The target is a DNA repair protein, MmcB-related, from Alphaproteobacteria.

Target sequence: MEQSRNIVTEEVSRGVCRLLVNMGLAVLSEFKLGNGRRMDVMGLDPKGRFTGVEIKSGAADFKADGKWPEYLPYCDAFYFAVRADFPRELLPEGCGIIVADVWDGAILRPAPPSSHAASLNGSRRRAQTIAFARAAAMRLSDP

Starting nanobody, the binder, numbered sequentially along its chain: EVQLVESGGGLVQAGGSLRLSCVASGITFSNGNMAWYRQPPGNERDWVATINRRFTGYADSVKGRFTVSRDNAKNTLYLQMNSLEPEDTATYYCWDIFRRIWGQGTLVTVSS

Structure prediction before any mutation:
Amino acid sequence: MEQSRNIVTEEVSRGVCRLLVNMGLAVLSEFKLGNGRRMDVMGLDPKGRFTGVEIKSGAADFKADGKWPEYLPYCDAFYFAVRADFPRELLPEGCGIIVADVWDGAILRPAPPSSHAASLNGSRRRAQTIAFARAAAMRLSDP
Amino acid sequence: EVQLVESGGGLVQAGGSLRLSCVASGITFSNGNMAWYRQPPGNERDWVATINRRFTGYADSVKGRFTVSRDNAKNTLYLQMNSLEPEDTATYYCWDIFRRIWGQGTLVTVSS
Repeated sequence: MEQSRNIVTEEVSRGVCRLLVNMGLAVLSEFKLGNGRRMDVMGLDPKGRFTGVEIKSGAADFKADGKWPEYLPYCDAFYFAVRADFPRELLPEGCGIIVADVWDGAILRPAPPSSHAASLNGSRRRAQTIAFARAAAMRLSDP
Repeated sequence: EVQLVESGGGLVQAGGSLRLSCVASGITFSNGNMAWYRQPPGNERDWVATINRRFTGYADSVKGRFTVSRDNAKNTLYLQMNSLEPEDTATYYCWDIFRRIWGQGTLVTVSS
């Protein structure tokens, strides 16, 4: 059960990363936020805007996770990413939806214009941009 | 340069049908992440439908009534709109997701 969830998450992650890279974003998986939580995929565009993506492998995975709103203050755009067979009616109205598999991804519902713009203010944005750069550099320098 | 041009809008009575087209020039639809949006008068653009090589998706408000499709040989994206309601009145735009390019829009007016 847990291994099947990990495989689904890895496959969706590959499709999400491919989608975001094709949109011109740099991406990191498993990115640690300032509140200590980890985003499954975080994208950074050339203008310093962050796109956060949480992957849900199934209905049970979504229902068990009550903490996803804690990611919203760290994103300019926020998406759930799921496989095509996920029951999308379970996902909240106030988020974007990506459908992905190991081969590709698509934005099915764009992230709404963020009422969370105040949440990623200048100082948090600067700190997160530095954290993103440091995480990327450390991964490149560590075998 | 790269352009997307919508057509097929017009005035139609409730219950009627329209087919919108979006023709791309200067590009080919690569991985095919294209979308339709609509902007009702005085409101923001709302997502309507998305299509790529493997998936289609629809907003709940149009599911079952609208069908998105594409013809790669003609570089054209389509939106078949059936059972139109006055709430479908909007300017309809196509959007290339990867290139972040909007079309000019085509107006659809549904009279009651």

All structures and outcomes here are computed predictions, not measurements.

What happens with G57D+F98V? The binder's G57, in CDR2, grazes target L108, while F98, in CDR3, rests against L19 and N22 on a target helix. The variant ranks worse than the starting design, which remains the reference. No reliable pose emerges, so contacts cannot show which swap is responsible.

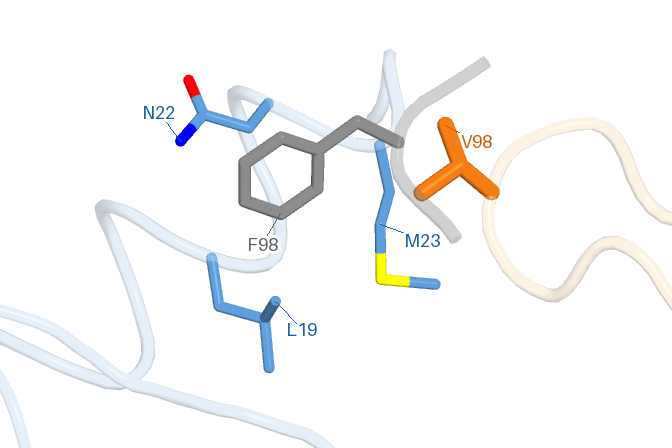
F98V near target L19, N22 and M23, with the old side chain gray, the new one orange and target residues blue. Each close-up shows one of several predicted models, with close polar atoms joined by dashes; the discussion ignores those that don't recur across predictions.

How does T50W+F98S fare? The binder's T50, in CDR2, hydrogen-bonds to the backbone of target I107 and lies against L108, and F98 leans on the helix. The pair is predicted to be damaging and is dropped. The pose is again uncertain. Tryptophan may crowd the target strand, or serine may offer the helix too little nonpolar surface.

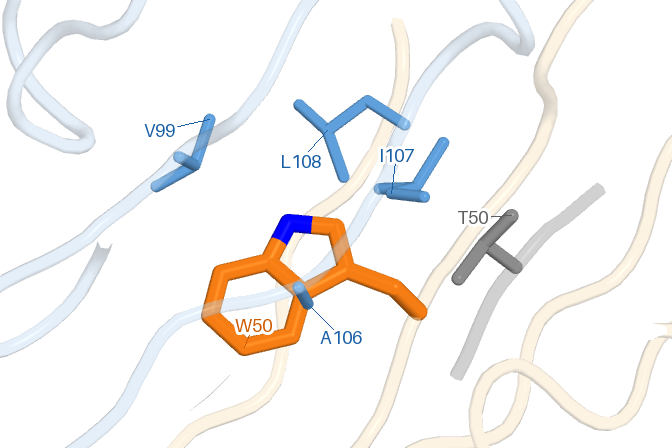
T50W beside target V99, A106, I107 and L108.

What if F98I alone replaces the ring that touches target L19 and N22? This variant ranks better and becomes the reference. The binder's I98 sits against target N22 and M23, suggesting that a compact, branched hydrophobic side chain fits this stretch of helix better than a flat ring.

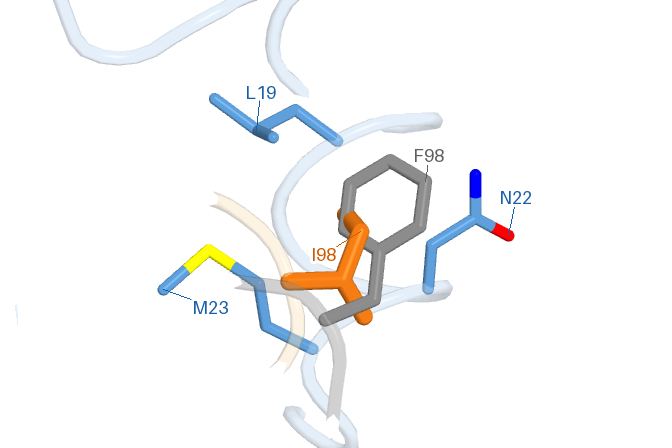
F98I beside target L19, N22 and M23.

What does N33Q+F55Y do? In the reference, the binder's N33, in CDR1, only brushes target G105, and F55, in CDR2, lies on V99. The pair is predicted to stabilize the complex and is carried forward. Q33 hydrogen-bonds to the backbone of target G105 and I107 and touches A106, while Y55 covers A84 as well as V99. Elsewhere, binder R100 gains a salt bridge to target D45. Glutamine's extra length plausibly brings its amide within reach of the strand, though either swap could account for the gain.

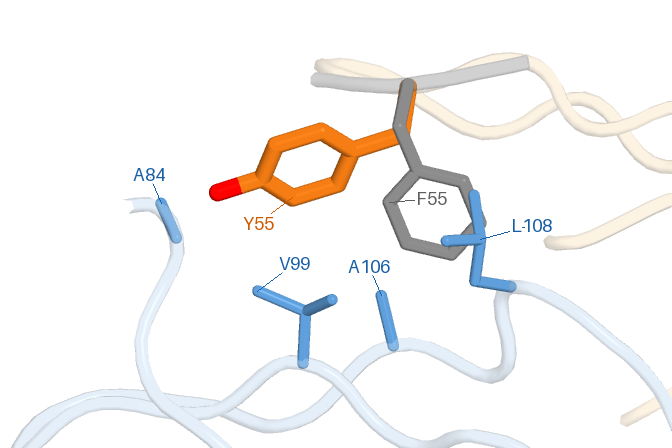
F55Y near target A84, V99, A106 and L108, with the old binder laid onto the new pose.

Does N52D+G57V make a difference? The binder's N52, in CDR2, makes glancing contact with target A106 and I107, as G57 does with L108. The ranking hardly moves, so the reference stays. D52 now rests on target A106 and V57 on L108, but added contact evidently does not guarantee a better prediction.

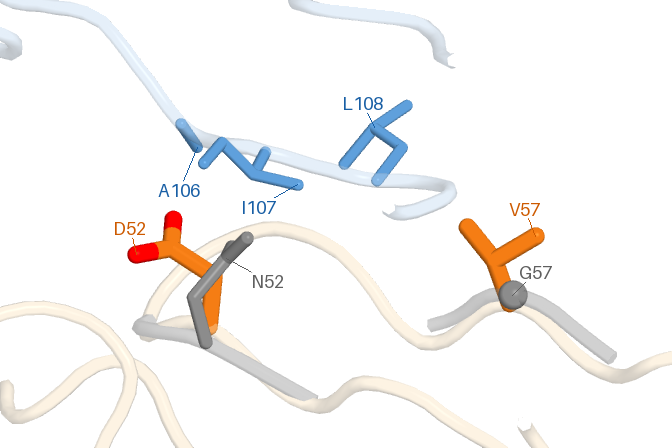
N52D+G57V along target A106, I107 and L108.

What about I98L, which exchanges the binder's isoleucine on target N22 and M23 for its isomer? Predicted affinity falls, and I98 is kept. Leucine only skims target L19, N22 and M23. Since both side chains are hydrophobic and equally large, shape is the likely explanation: isoleucine branches closer to the backbone and seems to fill this spot more snugly.

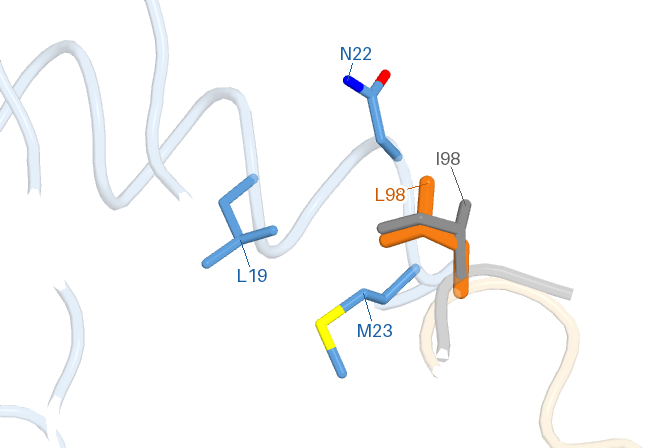
I98L beside target L19, N22 and M23.

Where does R54K+G57N lead? The binder's R54, in CDR2, forms salt bridges with target D101 and D104, and G57 still just grazes L108. The variant ranks better and takes over as the reference. K54 keeps the bridge to D101, while N57 lies against target L108 and hydrogen-bonds to its backbone. Binder Y55 also picks up target A106. The new backbone bond is an appealing explanation, since valine at 57 supplied only packing, but neither swap is tested alone.

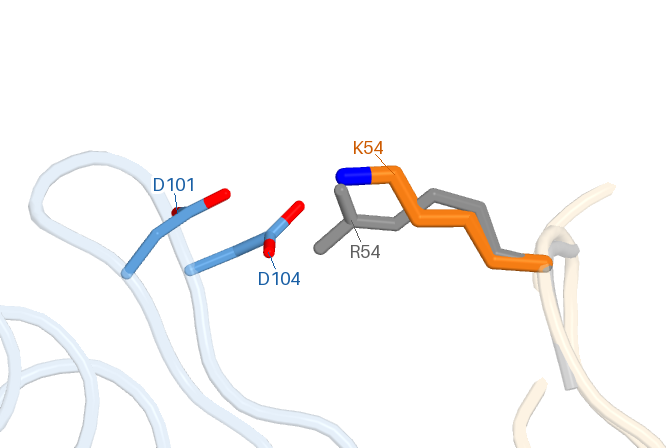
R54K opposite target D101 and D104.

How does the complex respond to Q33H+N57G? The binder's Q33 bonds to the backbone of target G105 and I107, and N57 to that of L108. The variant ranks far worse and is discarded. H33 still touches A106 but makes no such bonds, G57 is left with a faint contact to L108, and binder Y55 loses L108 too. A new salt bridge from binder R53 to target D104 does not compensate. Losing backbone hydrogen bonds at both positions probably loosens the hold on the strand.

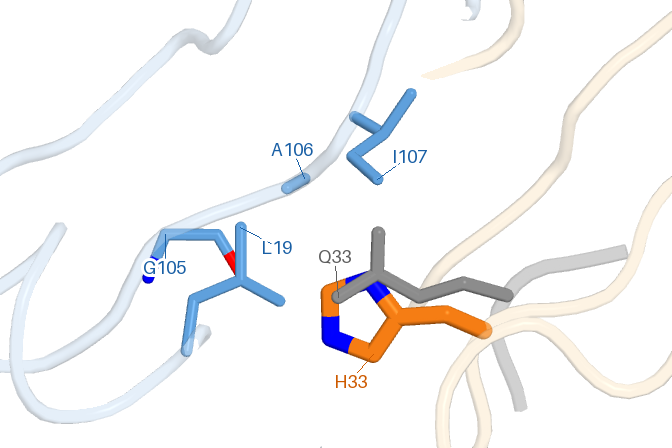
Q33H near target L19, G105, A106 and I107.

What comes of S30R+N31L, at CDR1 positions with no lasting target contact? The pair is predicted to be tolerated, with no real gain, and the reference stands. Neither new side chain engages the target, which likely explains the indifference. The bridge from binder R53 to target D104 appears here too, without evident benefit.

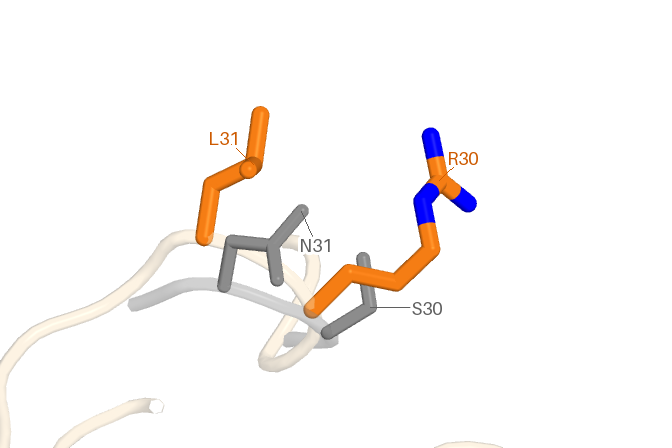
S30R+N31L, with no target residue close enough to be drawn.

How does I97M+R100L in CDR3 compare? The binder's I97 lies on target I107. R100 hydrogen-bonds to the backbone of target M23 and pairs with D45, but also sits near the like-charged R49. Predicted affinity is about unchanged, and the swaps are not kept. M97 reaches both I107 and P110, L100 merely brushes M23, and binder N52 gains a hydrogen bond to the backbone of target I107. Gains may offset losses, or the arginine's attractions may be largely cancelled by its repulsion.

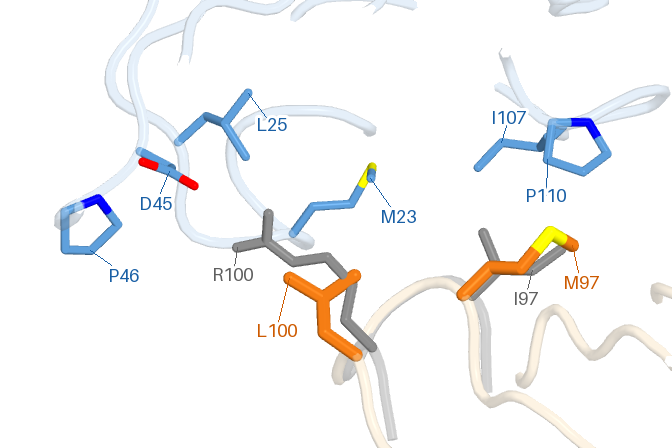
I97M+R100L among target M23, L25, D45, P46, I107 and P110.

And T28N+R100N? The binder's T28, in CDR1, has no stable target contact, while R100 has the same mixed relations with target M23, D45 and R49. This pair is predicted to be advantageous and becomes the reference. Neither asparagine holds a contact with the target, but binder N52 bonds to the backbone of target I107, and binder W95 settles against P110. Relief of the repulsion might help. Yet the leucine variant also removes it and gains the N52 bond without ranking better, so the contacts do not fully explain this result.

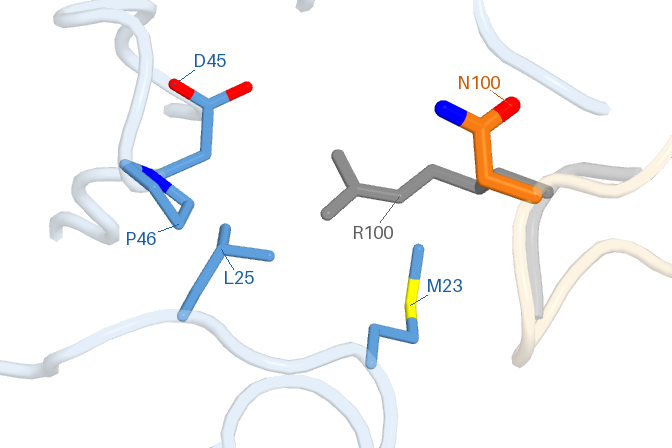
R100N near target M23, L25, D45 and P46.

What is the effect of F29Y+S30R, where neither of the original CDR1 residues keeps contact with the target? The variant ranks about level with the reference and is set aside. Y29 and R30 also stay clear, so the added hydroxyl and charge apparently find no partner.

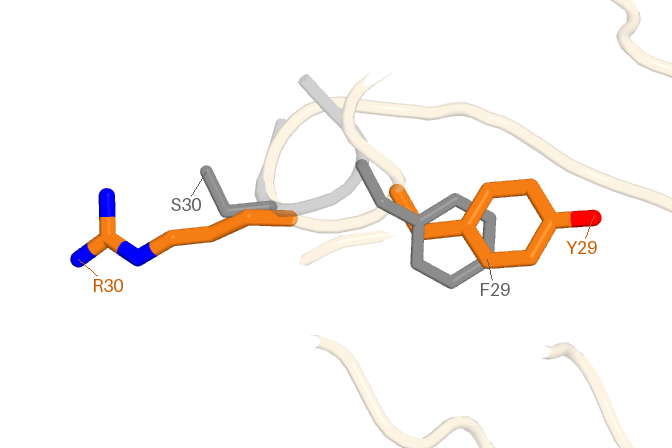
F29Y+S30R, with no target residue near enough to be drawn.

What happens when R53H+K54H puts histidines in CDR2? In the reference, the binder's R53 forms a salt bridge with target D104, and K54 with both D101 and D104. The pair is predicted to destabilize the complex and is not adopted. Neither histidine maintains a target contact. Histidine is shorter and mostly uncharged at neutral pH, which likely makes it a poor partner for these aspartates.

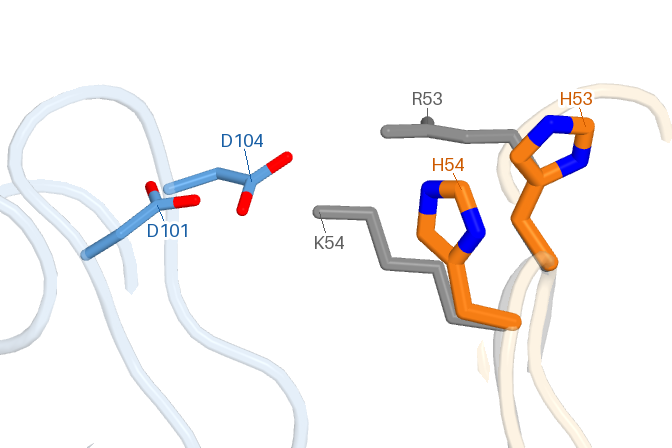
R53H+K54H opposite target D101 and D104.

Does N31L matter on its own, given that the binder's N31 has no persistent target contact? The prediction is essentially the same, and N31 stays. Leucine finds nothing on the target to settle against, consistent with its earlier showing alongside S30R.

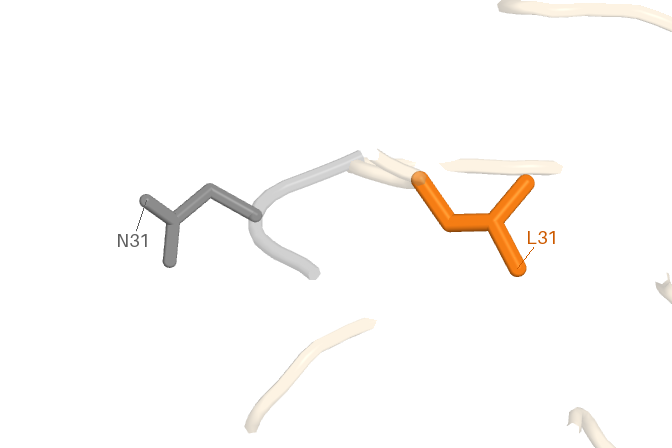
N31L with the old binder laid onto the new pose and no target residue close enough to be drawn.

And F29Y alone, at another binder position that does not engage the target? It is predicted to be neutral, leaving the reference in place. Tyrosine makes no lasting contact either, so this part of CDR1 seems to have little to offer the interface.

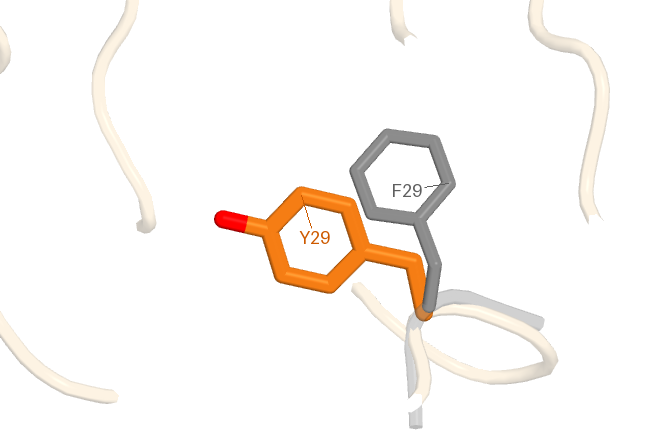
F29Y, with no target residue within drawing range.

What does Q33D+N52F bring? The binder's Q33 bonds to the backbone of target G105 and I107, and N52 to that of I107. Predicted affinity falls sharply, and the reference is unchanged. D33 touches A106 and I107 and keeps a bond to I107, but loses the one to G105. F52 rests on A106 without hydrogen bonding. Binder K54 loses its bridges to target D101 and D104, and Y55 shifts from target V99 to A84. A bulky ring may displace CDR2, or a new negative charge may be unwelcome near the target's aspartates; the variant cannot separate these causes.

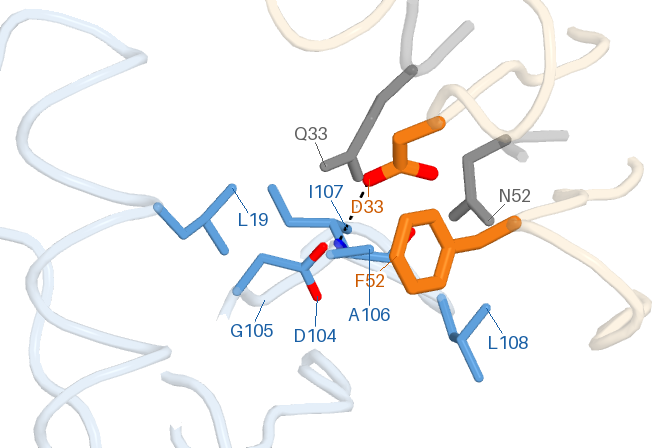
Q33D+N52F near target L19, D104, G105, A106, I107 and L108.

What about R53K, which keeps the charge of the binder arginine paired with target D104? The swap is predicted to be tolerated but is no improvement, so R53 remains. K53 makes no lasting contact, and binder K54 also lets go of D104 while keeping D101. The bridges to D104 therefore look dispensable, which suggests that the histidine pair suffers more from losing D101.

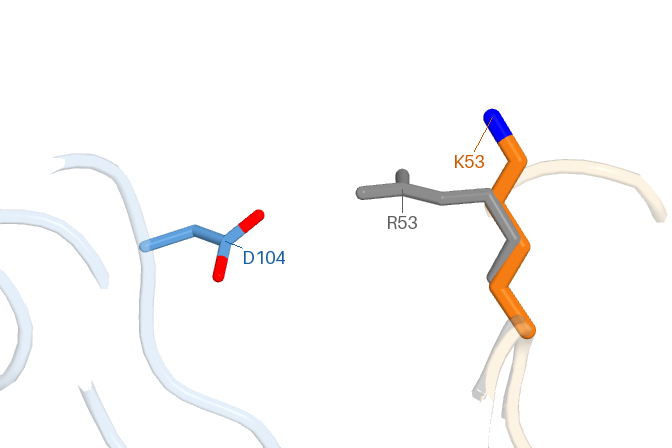
R53K near target D104.

The best design overall is the reference reached with T28N+R100N. It carries T28N+N33Q+R54K+F55Y+G57N+F98I+R100N, ranks far better than the start, and has a confidently predicted interface.

Final sequence: EVQLVESGGGLVQAGGSLRLSCVASGINFSNGQMAWYRQPPGNERDWVATINRKYTNYADSVKGRFTVSRDNAKNTLYLQMNSLEPEDTATYYCWDIIRNIWGQGTLVTVSS

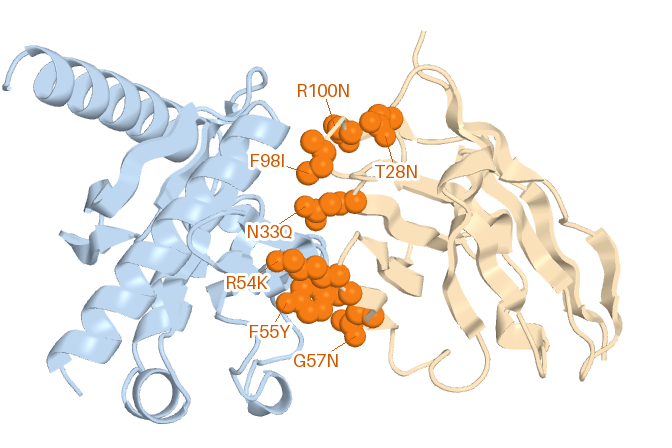
The final complex, with the target pale blue, the binder pale orange and the side chains that differ from the start as orange spheres.

For this target, the predictions favor a binder that follows the strand from G105 to L108 with neutral amides able to hydrogen-bond to its backbone: glutamine at binder position 33 and asparagine at 52 and 57. These positions change only in pairs, so their individual shares are uncertain. Packing surrounds them, with binder Y55 on target V99, A106 and L108, binder T50 on L108, and binder I97 on I107. The binder's aromatic Y37, W47 and W95 gather around target P110.

The predictions also favor a positive side chain at binder 54 facing target D101, and isoleucine at binder 98 against target N22 and M23, the clearest preference from single swaps. Binder 100 needs no arginine, and the swaps tried at binder 29 to 31 add nothing apparent. The changes to avoid are leucine or phenylalanine at 98, histidines at both 53 and 54, the poorly posed pairs G57D+F98V and T50W+F98S, and above all those that strip hydrogen bonds from the target strand, as Q33H+N57G and Q33D+N52F do.